# Fitting a nanobody to a DUF2249 domain

How does a protein grip a hydrophobic patch that has acidic side chains set into it? It has to cover the nonpolar surface while offering the carboxylates something in exchange for any water they lose. That is the problem posed by a mostly helical site, rich in proline, leucine and methionine, on a DUF2249 domain-containing protein from Chromatiales.

Target sequence: MEIRLDVRDLPPPEPMQQVLDRLPELAPGDLLRMLHRRDPYPLYPILKDMGFAHTVRHRLEVPFEILIWRADGPVPDAVRNEQPGAGS

Starting nanobody (VHH): QVQLVESGGGVVQPGRSLRLSCAASGFTFRVLGQGWYRQAPGKQRELVASILSKGDLTNYADSVKGRFTISRDNSKNTMYLQMNSLKPEDTAVYYCAKYVLVGDDLELYWGQGTQVTVSS

Computed backbone of the complex, before any changes:
Amino acid sequence: MEIRLDVRDLPPPEPMQQVLDRLPELAPGDLLRMLHRRDPYPLYPILKDMGFAHTVRHRLEVPFEILIWRADGPVPDAVRNEQPGAGS
Amino acid sequence: QVQLVESGGGVVQPGRSLRLSCAASGFTFRVLGQGWYRQAPGKQRELVASILSKGDLTNYADSVKGRFTISRDNSKNTMYLQMNSLKPEDTAVYYCAKYVLVGDDLELYWGQGTQVTVSS
């Protein structure tokens, strides 16, 4: 399952709060895809401590797409298929 | 201002249990997450257990899964770590910590630490 979260038009602190509120809904193998205007680097240590992995992608006009998934589950297909050097 | 005080550490024999407490005081409007960390001599501080502020998601280091349990008592504003089947490898200073969001700023608060020693 994929959850799409577009926070590009939200003022602080809404982007951080909304992503953290959605984390409990992710089952192993699920993906959270967050679209953000800036790199939300303060989020990343919290994700790790709570058992989530992430990757950041730059997309034209987005510009930041952050993929978040449970570290104790399978890597979602979207992450594996789009990662440099990853096999499918 | 958040102040965190750990208690419950001590010296115990392998296989025994300890329960750590982390009492919080002060006014904190937005705690995003909290947890227990430990640091053994010569090693980096590592996560032991964590819990989101809503209490609906927990995470454990692989080395403690099945033996340690993080919990909260909202009525006492206290977080706990129940440590069962203790091993010499669990010997460390244990810290509680909280991630606090103040406006758009992330602040990390640490307790003073409590020593846990597991030896025969």

Residues are numbered sequentially along each chain, not by an antibody scheme. All structures and binding outcomes here come from computation, not from experiments.

In the starting model, the nanobody's Tyr37 and Tyr99 hydrogen-bond to target Asp49, while its Ser50 and Asn59 bond to that residue's backbone. Nanobody Lys54 forms a salt bridge with target Asp21. Leucines from the three binding loops, CDR1, CDR2 and CDR3, cover much of the nonpolar surface. Each step makes one mutation in the nanobody and compares the result with the baseline, the best design up to that point.

1. What does p.Asn59Trp do in CDR2? The variant ranks lower than the baseline. Asparagine hydrogen-bonds to the backbone of target Asp49 and rests against target Met50, whereas the tryptophan variant cannot be placed reliably. A bulky indole is probably a poor substitute for a small amide so close to the target's main chain. Asn59 stays.

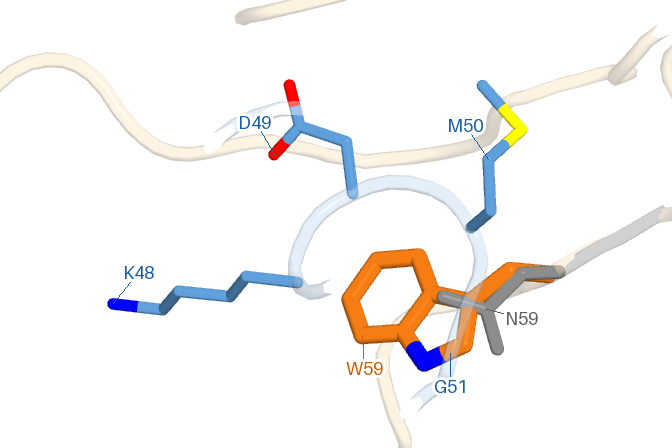
The p.Asn59Trp variant laid onto the baseline pose, with the old side chain gray, the new one orange, and target Lys48, Asp49, Met50 and Gly51 blue. Here and below, any dashes link polar atoms that lie close in one sampled model; some don't hold up in repeat predictions, and the text doesn't count them.

2. How does p.Ser50Ile, also in CDR2, fare? Predicted affinity increases. Isoleucine gives up serine's hydrogen bond to the backbone of target Asp49, but lies against both that residue and target Met50. Nearby, nanobody Leu52 gains target Ile46 and nanobody Leu57 gains target Leu23 and Pro24, while nanobody Asp56 loses that proline. The added nonpolar contact seems to outweigh the lost bond, and Ile50 joins the baseline.

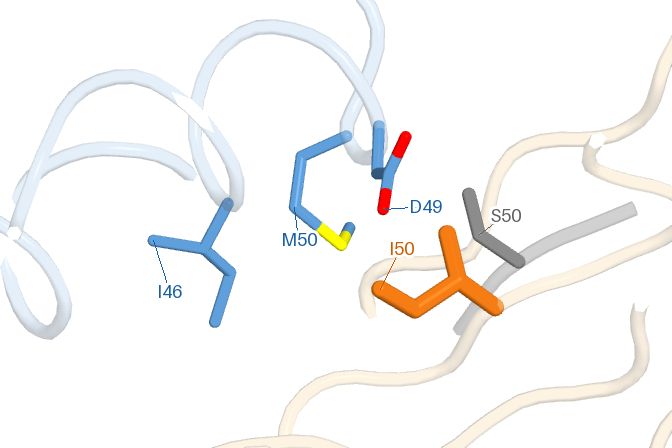
The p.Ser50Ile mutation beside target Ile46, Asp49 and Met50.

3. With Ile50 in place, what comes of p.Asn59Phe? It comes out far behind in the prediction and is dropped. A phenyl ring cannot reproduce asparagine's hydrogen bond to the backbone of target Asp49, and the model finds no dependable binding arrangement. Together with the tryptophan result, this suggests that the position suits a compact polar group better than an aromatic ring.

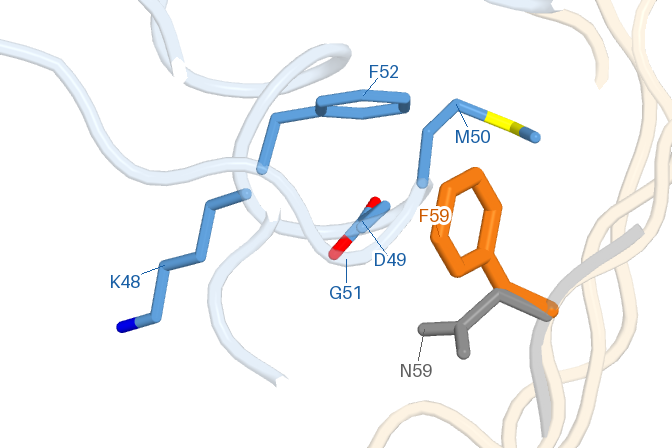
The p.Asn59Phe variant laid onto the baseline pose, with target Lys48, Asp49, Met50, Gly51 and Phe52.

4. What happens with p.Gly33His in CDR1? By the model, the nanobody is much less likely to bind. Glycine only grazes target Ile46, and with histidine the geometry of the complex becomes uncertain. There may be too little room for an imidazole ring, although no reliable contacts are available to confirm it. The baseline is unchanged.

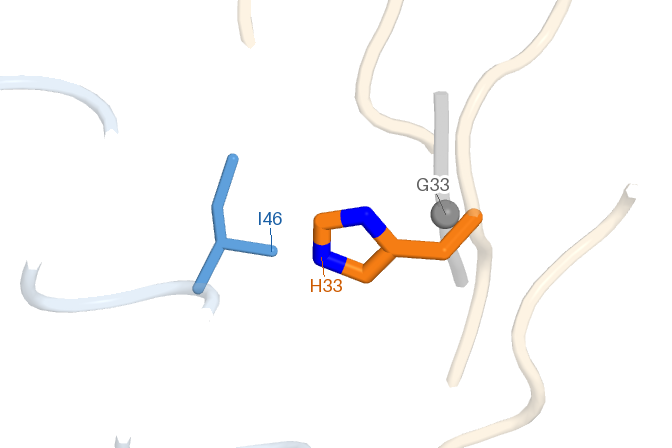
A close view of p.Gly33His with target Ile46.

5. Is p.Tyr99Arg, in CDR3, expected to help or hurt? It is expected to hurt badly. Tyrosine lies against target Pro45 and Ile46 and hydrogen-bonds to target Asp49. Arginine could in principle pair with that aspartate, but the prediction yields no trustworthy pose. Its charge may be unwelcome beside those nonpolar residues, and the tyrosine stays.

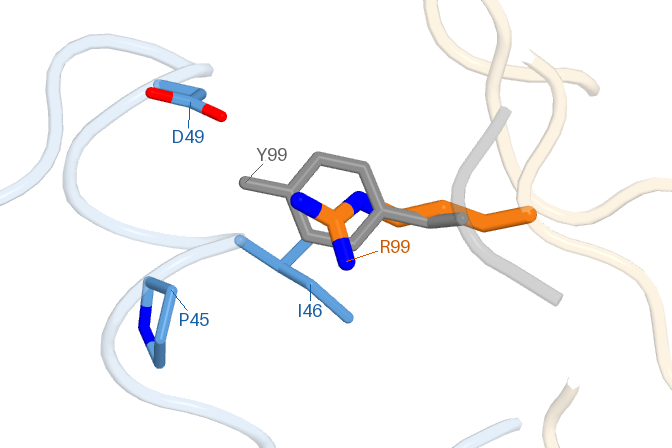
Target Pro45, Ile46 and Asp49 around p.Tyr99Arg.

6. What about p.Tyr99Val at the same position? The ranking is about the same. Valine keeps the contact with target Ile46, but loses target Pro45 and the hydrogen bond to target Asp49. Nanobody Leu52 also slips off target Ile46. A small, uncharged side chain is apparently enough on this baseline, but with no clear gain, Tyr99 is retained.

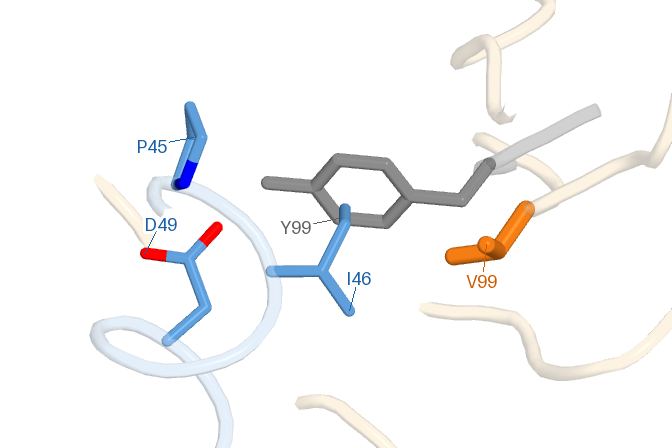
The p.Tyr99Val mutation facing target Pro45, Ile46 and Asp49.

7. Where does p.Ile50Val leave the design? Predicted affinity decreases. Valine meets the same target residues as isoleucine, Asp49 and Met50, so a change of partners does not explain the result. Being one carbon smaller, it may simply fill the space between CDR2 and the target helix less completely. Ile50 remains.

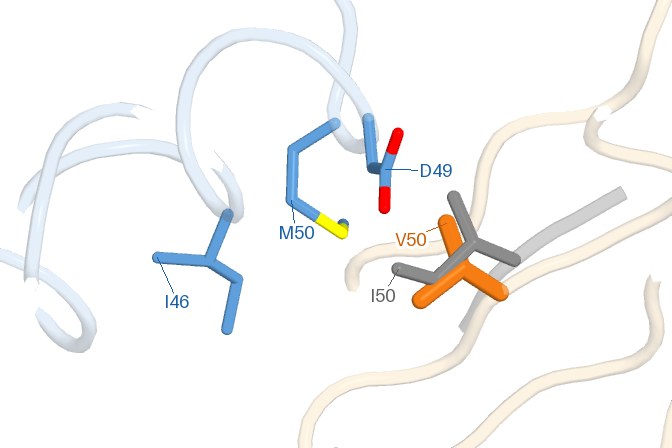
A close view of p.Ile50Val with target Ile46, Asp49 and Met50.

8. What is the effect of p.Leu106Ile in CDR3? The variant ranks higher and becomes the baseline. Leucine touches target Met16, Pro42 and Ile46, while isoleucine keeps only the proline, and nanobody Leu52 loses target Ile46 as well. These contacts do not account for the gain. One possibility is that branching nearer the backbone suits the shape of the loop.

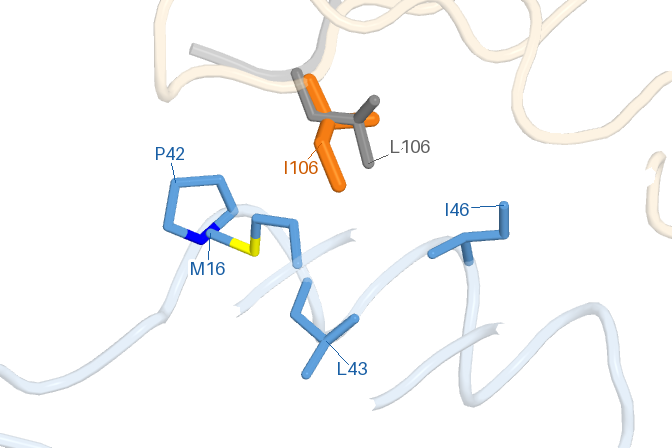
Target Met16, Pro42, Leu43 and Ile46 around p.Leu106Ile.

9. How does the model respond to p.Ile106Gly? Predicted affinity decreases sharply. Where isoleucine sits against target Pro42, glycine hardly reaches it, and nanobody Tyr99 loses its packing against target Asp49. Removing the side chain probably costs both hydrophobic cover and loop stiffness, so Ile106 is kept.

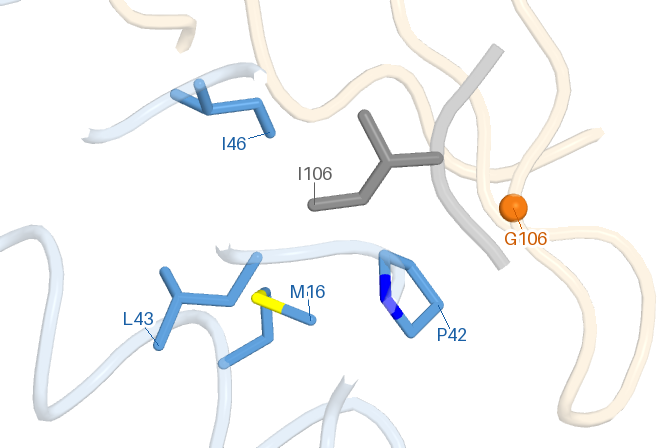
The p.Ile106Gly mutation beside target Met16, Pro42, Leu43 and Ile46.

10. Next door in CDR3, what does p.Asp105Phe do? It comes out behind in the prediction. Aspartate only brushes target Pro42, and phenylalanine makes a similarly faint contact with target Tyr41. Such marginal contacts explain little, though trading a well-solvated charge for a ring with little to bury itself against is plausibly unfavorable. Asp105 stays.

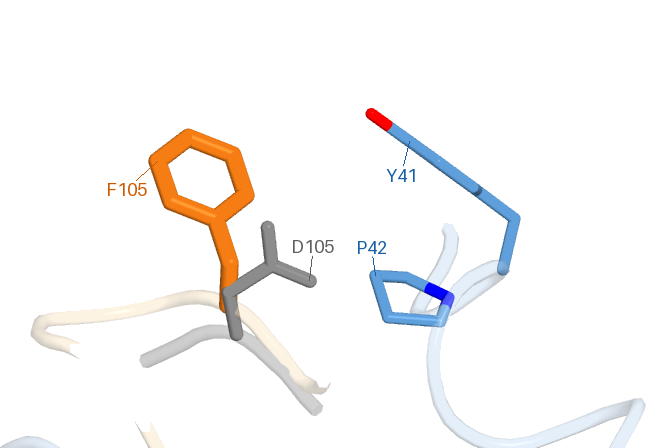
A close view of p.Asp105Phe with target Tyr41 and Pro42.

11. Back in CDR1, how does p.Gly33Asn compare? It ranks far lower and is set aside. Asparagine skims target Ile46, as glycine does, and also target Met50. Around it the interface shifts: nanobody Leu32 and Ile106 gain target Met16, and nanobody Leu52 gains target Pro24. Meanwhile nanobody Leu57 loses target Leu23, and nanobody Tyr99 loses packing against target Pro45 and Asp49. The amide seems to disturb the surrounding fit while adding little itself.

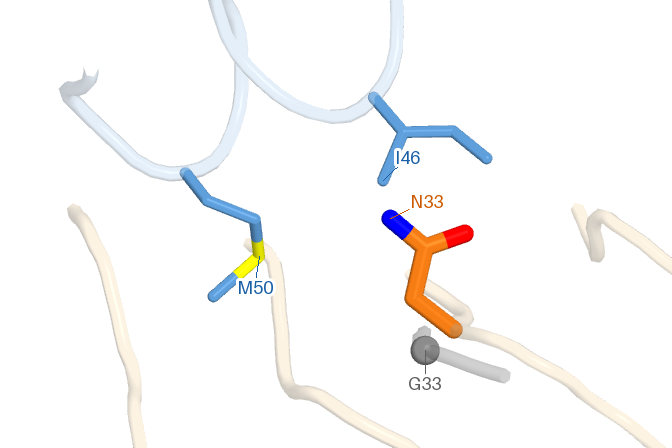
The p.Gly33Asn mutation near target Ile46 and Met50.

12. What does p.Tyr99Arg do now that the baseline carries Ile106? The variant is again much less likely to bind, by the model. This time arginine can be placed, touching target Ile46 and forming a salt bridge with target Asp49, but tyrosine's contact with target Pro45 is gone. Nanobody Ile106 gains target Met16 and Ile46. The salt bridge probably fails to repay the cost of stripping water from a charged group, and Tyr99 stays.

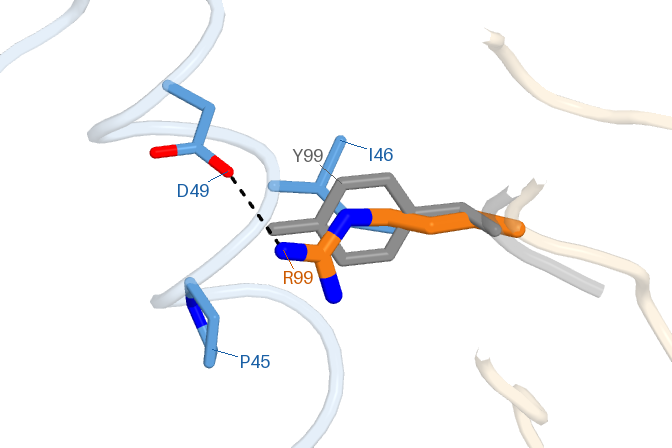
The p.Tyr99Arg mutation with target Pro45, Ile46 and Asp49.

13. What follows from p.Leu57Met in CDR2? Predicted affinity is essentially unchanged. Both side chains lie against target Leu23, Pro24, Met50 and Phe52. Elsewhere, nanobody Ile106 gains target Met16 and nanobody Arg30 loses target Gln17. This patch appears to accept either hydrophobic shape, and the baseline keeps its leucine.

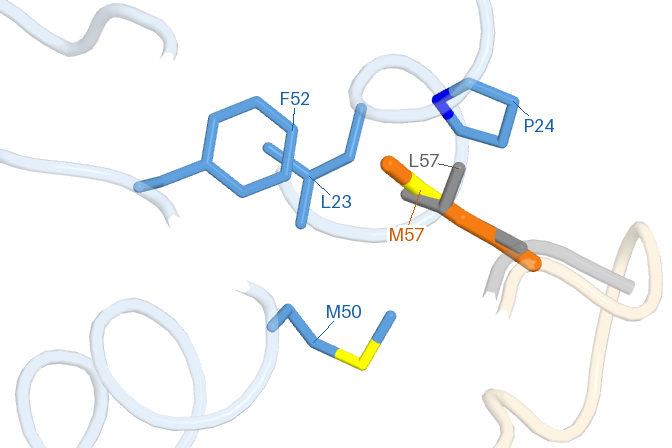
Target Leu23, Pro24, Met50 and Phe52 around p.Leu57Met.

14. How does p.Ile50Val fare alongside Ile106? It ranks lower, as it does in step 7. Valine again retains target Asp49 and Met50, while nanobody Tyr99 loses target Pro45 and nanobody Ile106 gains target Met16. The same outcome on two baselines supports the idea that isoleucine's extra bulk is useful here, and it is retained.

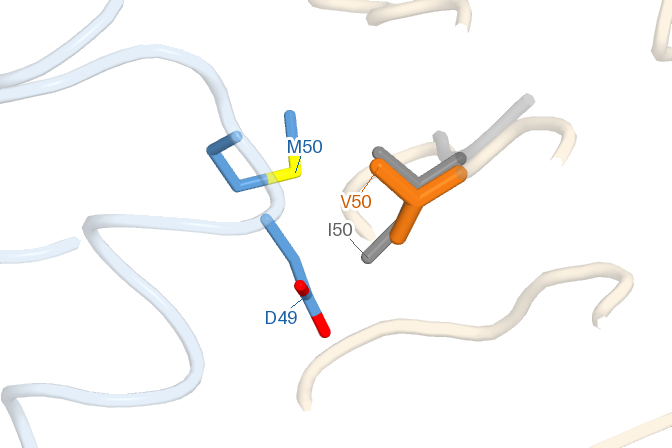
The p.Ile50Val mutation beside target Asp49 and Met50.

15. Which way does p.Tyr99Phe move the prediction? It is expected to hurt, so tyrosine stays. Without its hydroxyl, the ring keeps target Ile46 but loses the hydrogen bond to target Asp49, along with packing against that residue and target Pro45. Nanobody Ile106 gains target Met16 and Ile46. Since valine holds level on an earlier baseline, the bond is not always needed, and it may matter mainly for seating a large ring.

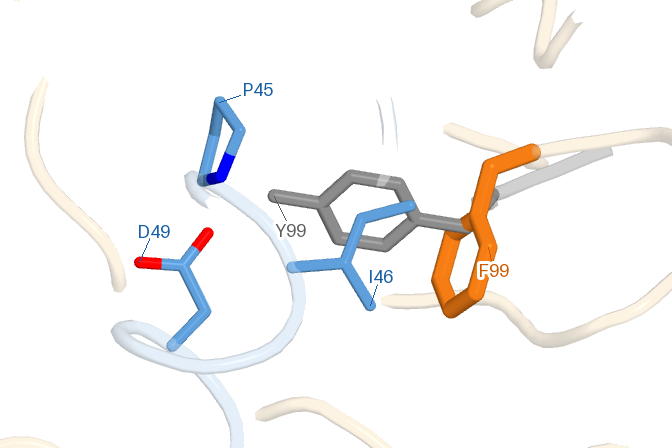
A close view of p.Tyr99Phe with target Pro45, Ile46 and Asp49.

16. What is the result of p.Lys54Tyr in CDR2? Predicted affinity decreases. Lysine lies against target Asp21 and forms a salt bridge with it, whereas tyrosine makes only glancing contact with target Gln17, Asp21 and Pro24. Nanobody Ile106 picks up target Met16, but that apparently does not make up for the lost charge pair. Lys54 is kept.

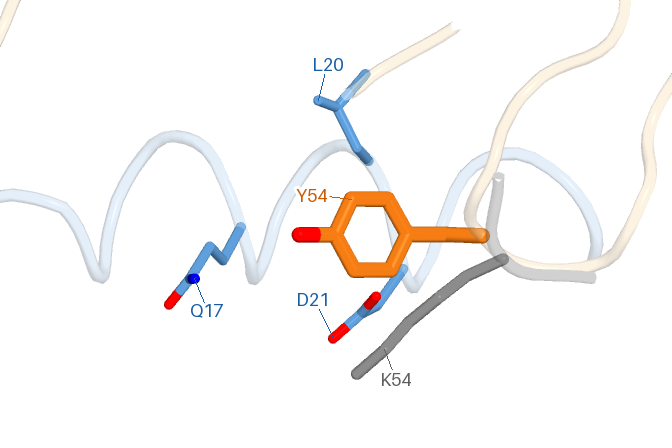
Target Gln17, Leu20 and Asp21 around p.Lys54Tyr.

17. How does the isomer swap p.Leu52Ile play out in CDR2? It falls far behind in the prediction. Leucine touches target Leu20 and Met50, and isoleucine reaches only the methionine. Nanobody Leu57 also loses target Leu23, and nanobody Tyr99 loses packing against target Pro45 and Asp49. Moving the branch toward the backbone, though favored at nanobody position 106, seems to unsettle the wider interface here. Leu52 remains.

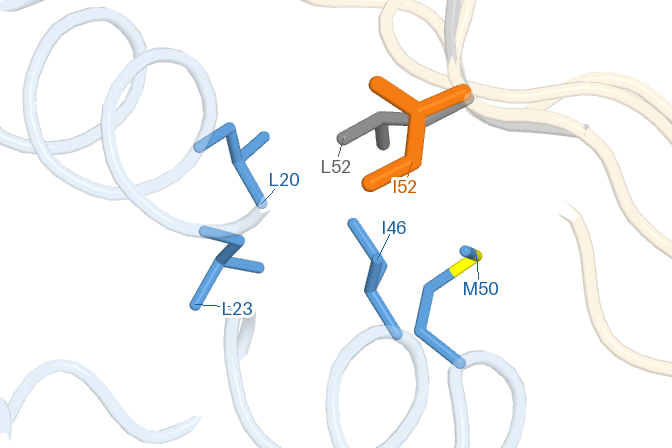
The p.Leu52Ile mutation among target Leu20, Leu23, Ile46 and Met50.

18. Where does p.Tyr99Glu rank? It ranks far below the baseline and is discarded. The tyrosine that covers target Pro45 and Ile46 and bonds to target Asp49 is gone, and the model cannot settle on a reliable complex. Repulsion from the aspartate is plausible, but the arginine results suggest that either charge is poorly tolerated here.

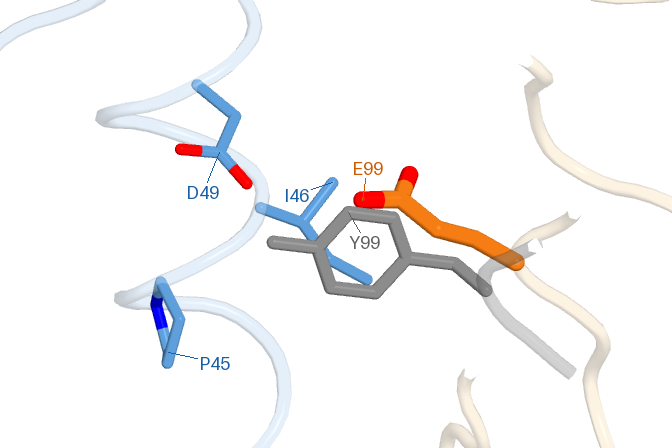
A close view of p.Tyr99Glu with target Pro45, Ile46 and Asp49.

19. What does p.Gly33Ala do in CDR1? It comes out ahead in the prediction and is carried forward. Like glycine, alanine only grazes target Ile46. Nanobody Arg30 loses target Gln17 and nanobody Ile106 gains target Met16, but the same shifts bring no benefit in step 13, so contacts leave the gain unexplained. A methyl group may steady the loop while fitting where histidine and asparagine are too large.

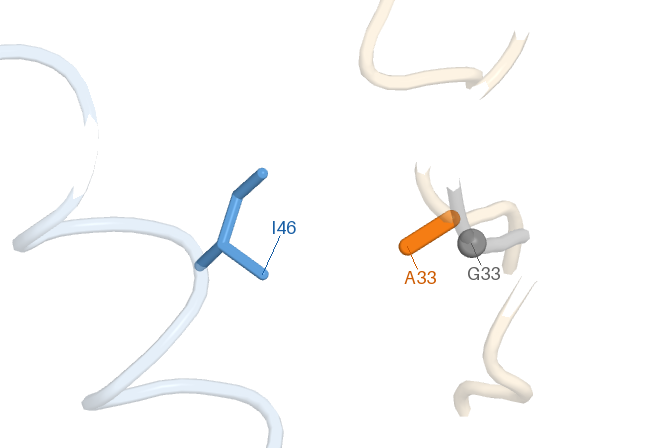
The p.Gly33Ala mutation next to target Ile46.

The best design of the series carries p.Gly33Ala/p.Ser50Ile/p.Leu106Ile. It ranks far higher than the start, and its interface is predicted with confidence.

Final nanobody: QVQLVESGGGVVQPGRSLRLSCAASGFTFRVLAQGWYRQAPGKQRELVAIILSKGDLTNYADSVKGRFTISRDNSKNTMYLQMNSLKPEDTAVYYCAKYVLVGDDIELYWGQGTQVTVSS

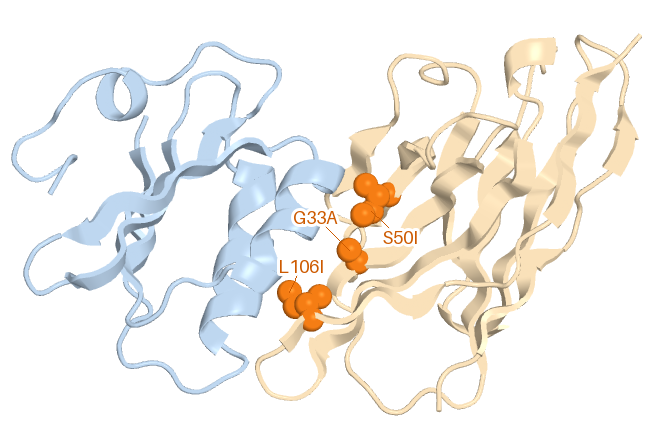
The whole final complex, with the target pale blue, the nanobody pale orange and the side chains of p.Gly33Ala/p.Ser50Ile/p.Leu106Ile as orange spheres.

For this target, the predictions favor closely fitted aliphatic side chains over the nonpolar surface. Against target Met50, the nanobody does better with isoleucine than with serine or valine at position 50, and much better with leucine than with isoleucine at 52, while 57 accepts leucine or methionine. Over target Pro42, nanobody position 106 favors isoleucine. Nanobody position 33 should stay very small, with alanine preferred.

The predictions also favor keeping partners for the acidic residues: nanobody Lys54 for target Asp21, and nanobody Asn59 for the backbone of target Asp49. Nanobody position 99 calls for an uncharged side chain against target Ile46. Tyrosine supplies that along with a hydrogen bond, valine matches it on the one baseline tested, and phenylalanine falls short. The nanobody's Leu32, Tyr37, Leu47, Asp56, Leu101 and Asp104 complete the modelled interface, but their preferences are untested.

By the model, the changes to avoid in the nanobody are a charge at 99, large aromatic rings at 59, histidine or asparagine at 33, isoleucine at 52, glycine at 106, and aromatic replacements for Lys54 or Asp105.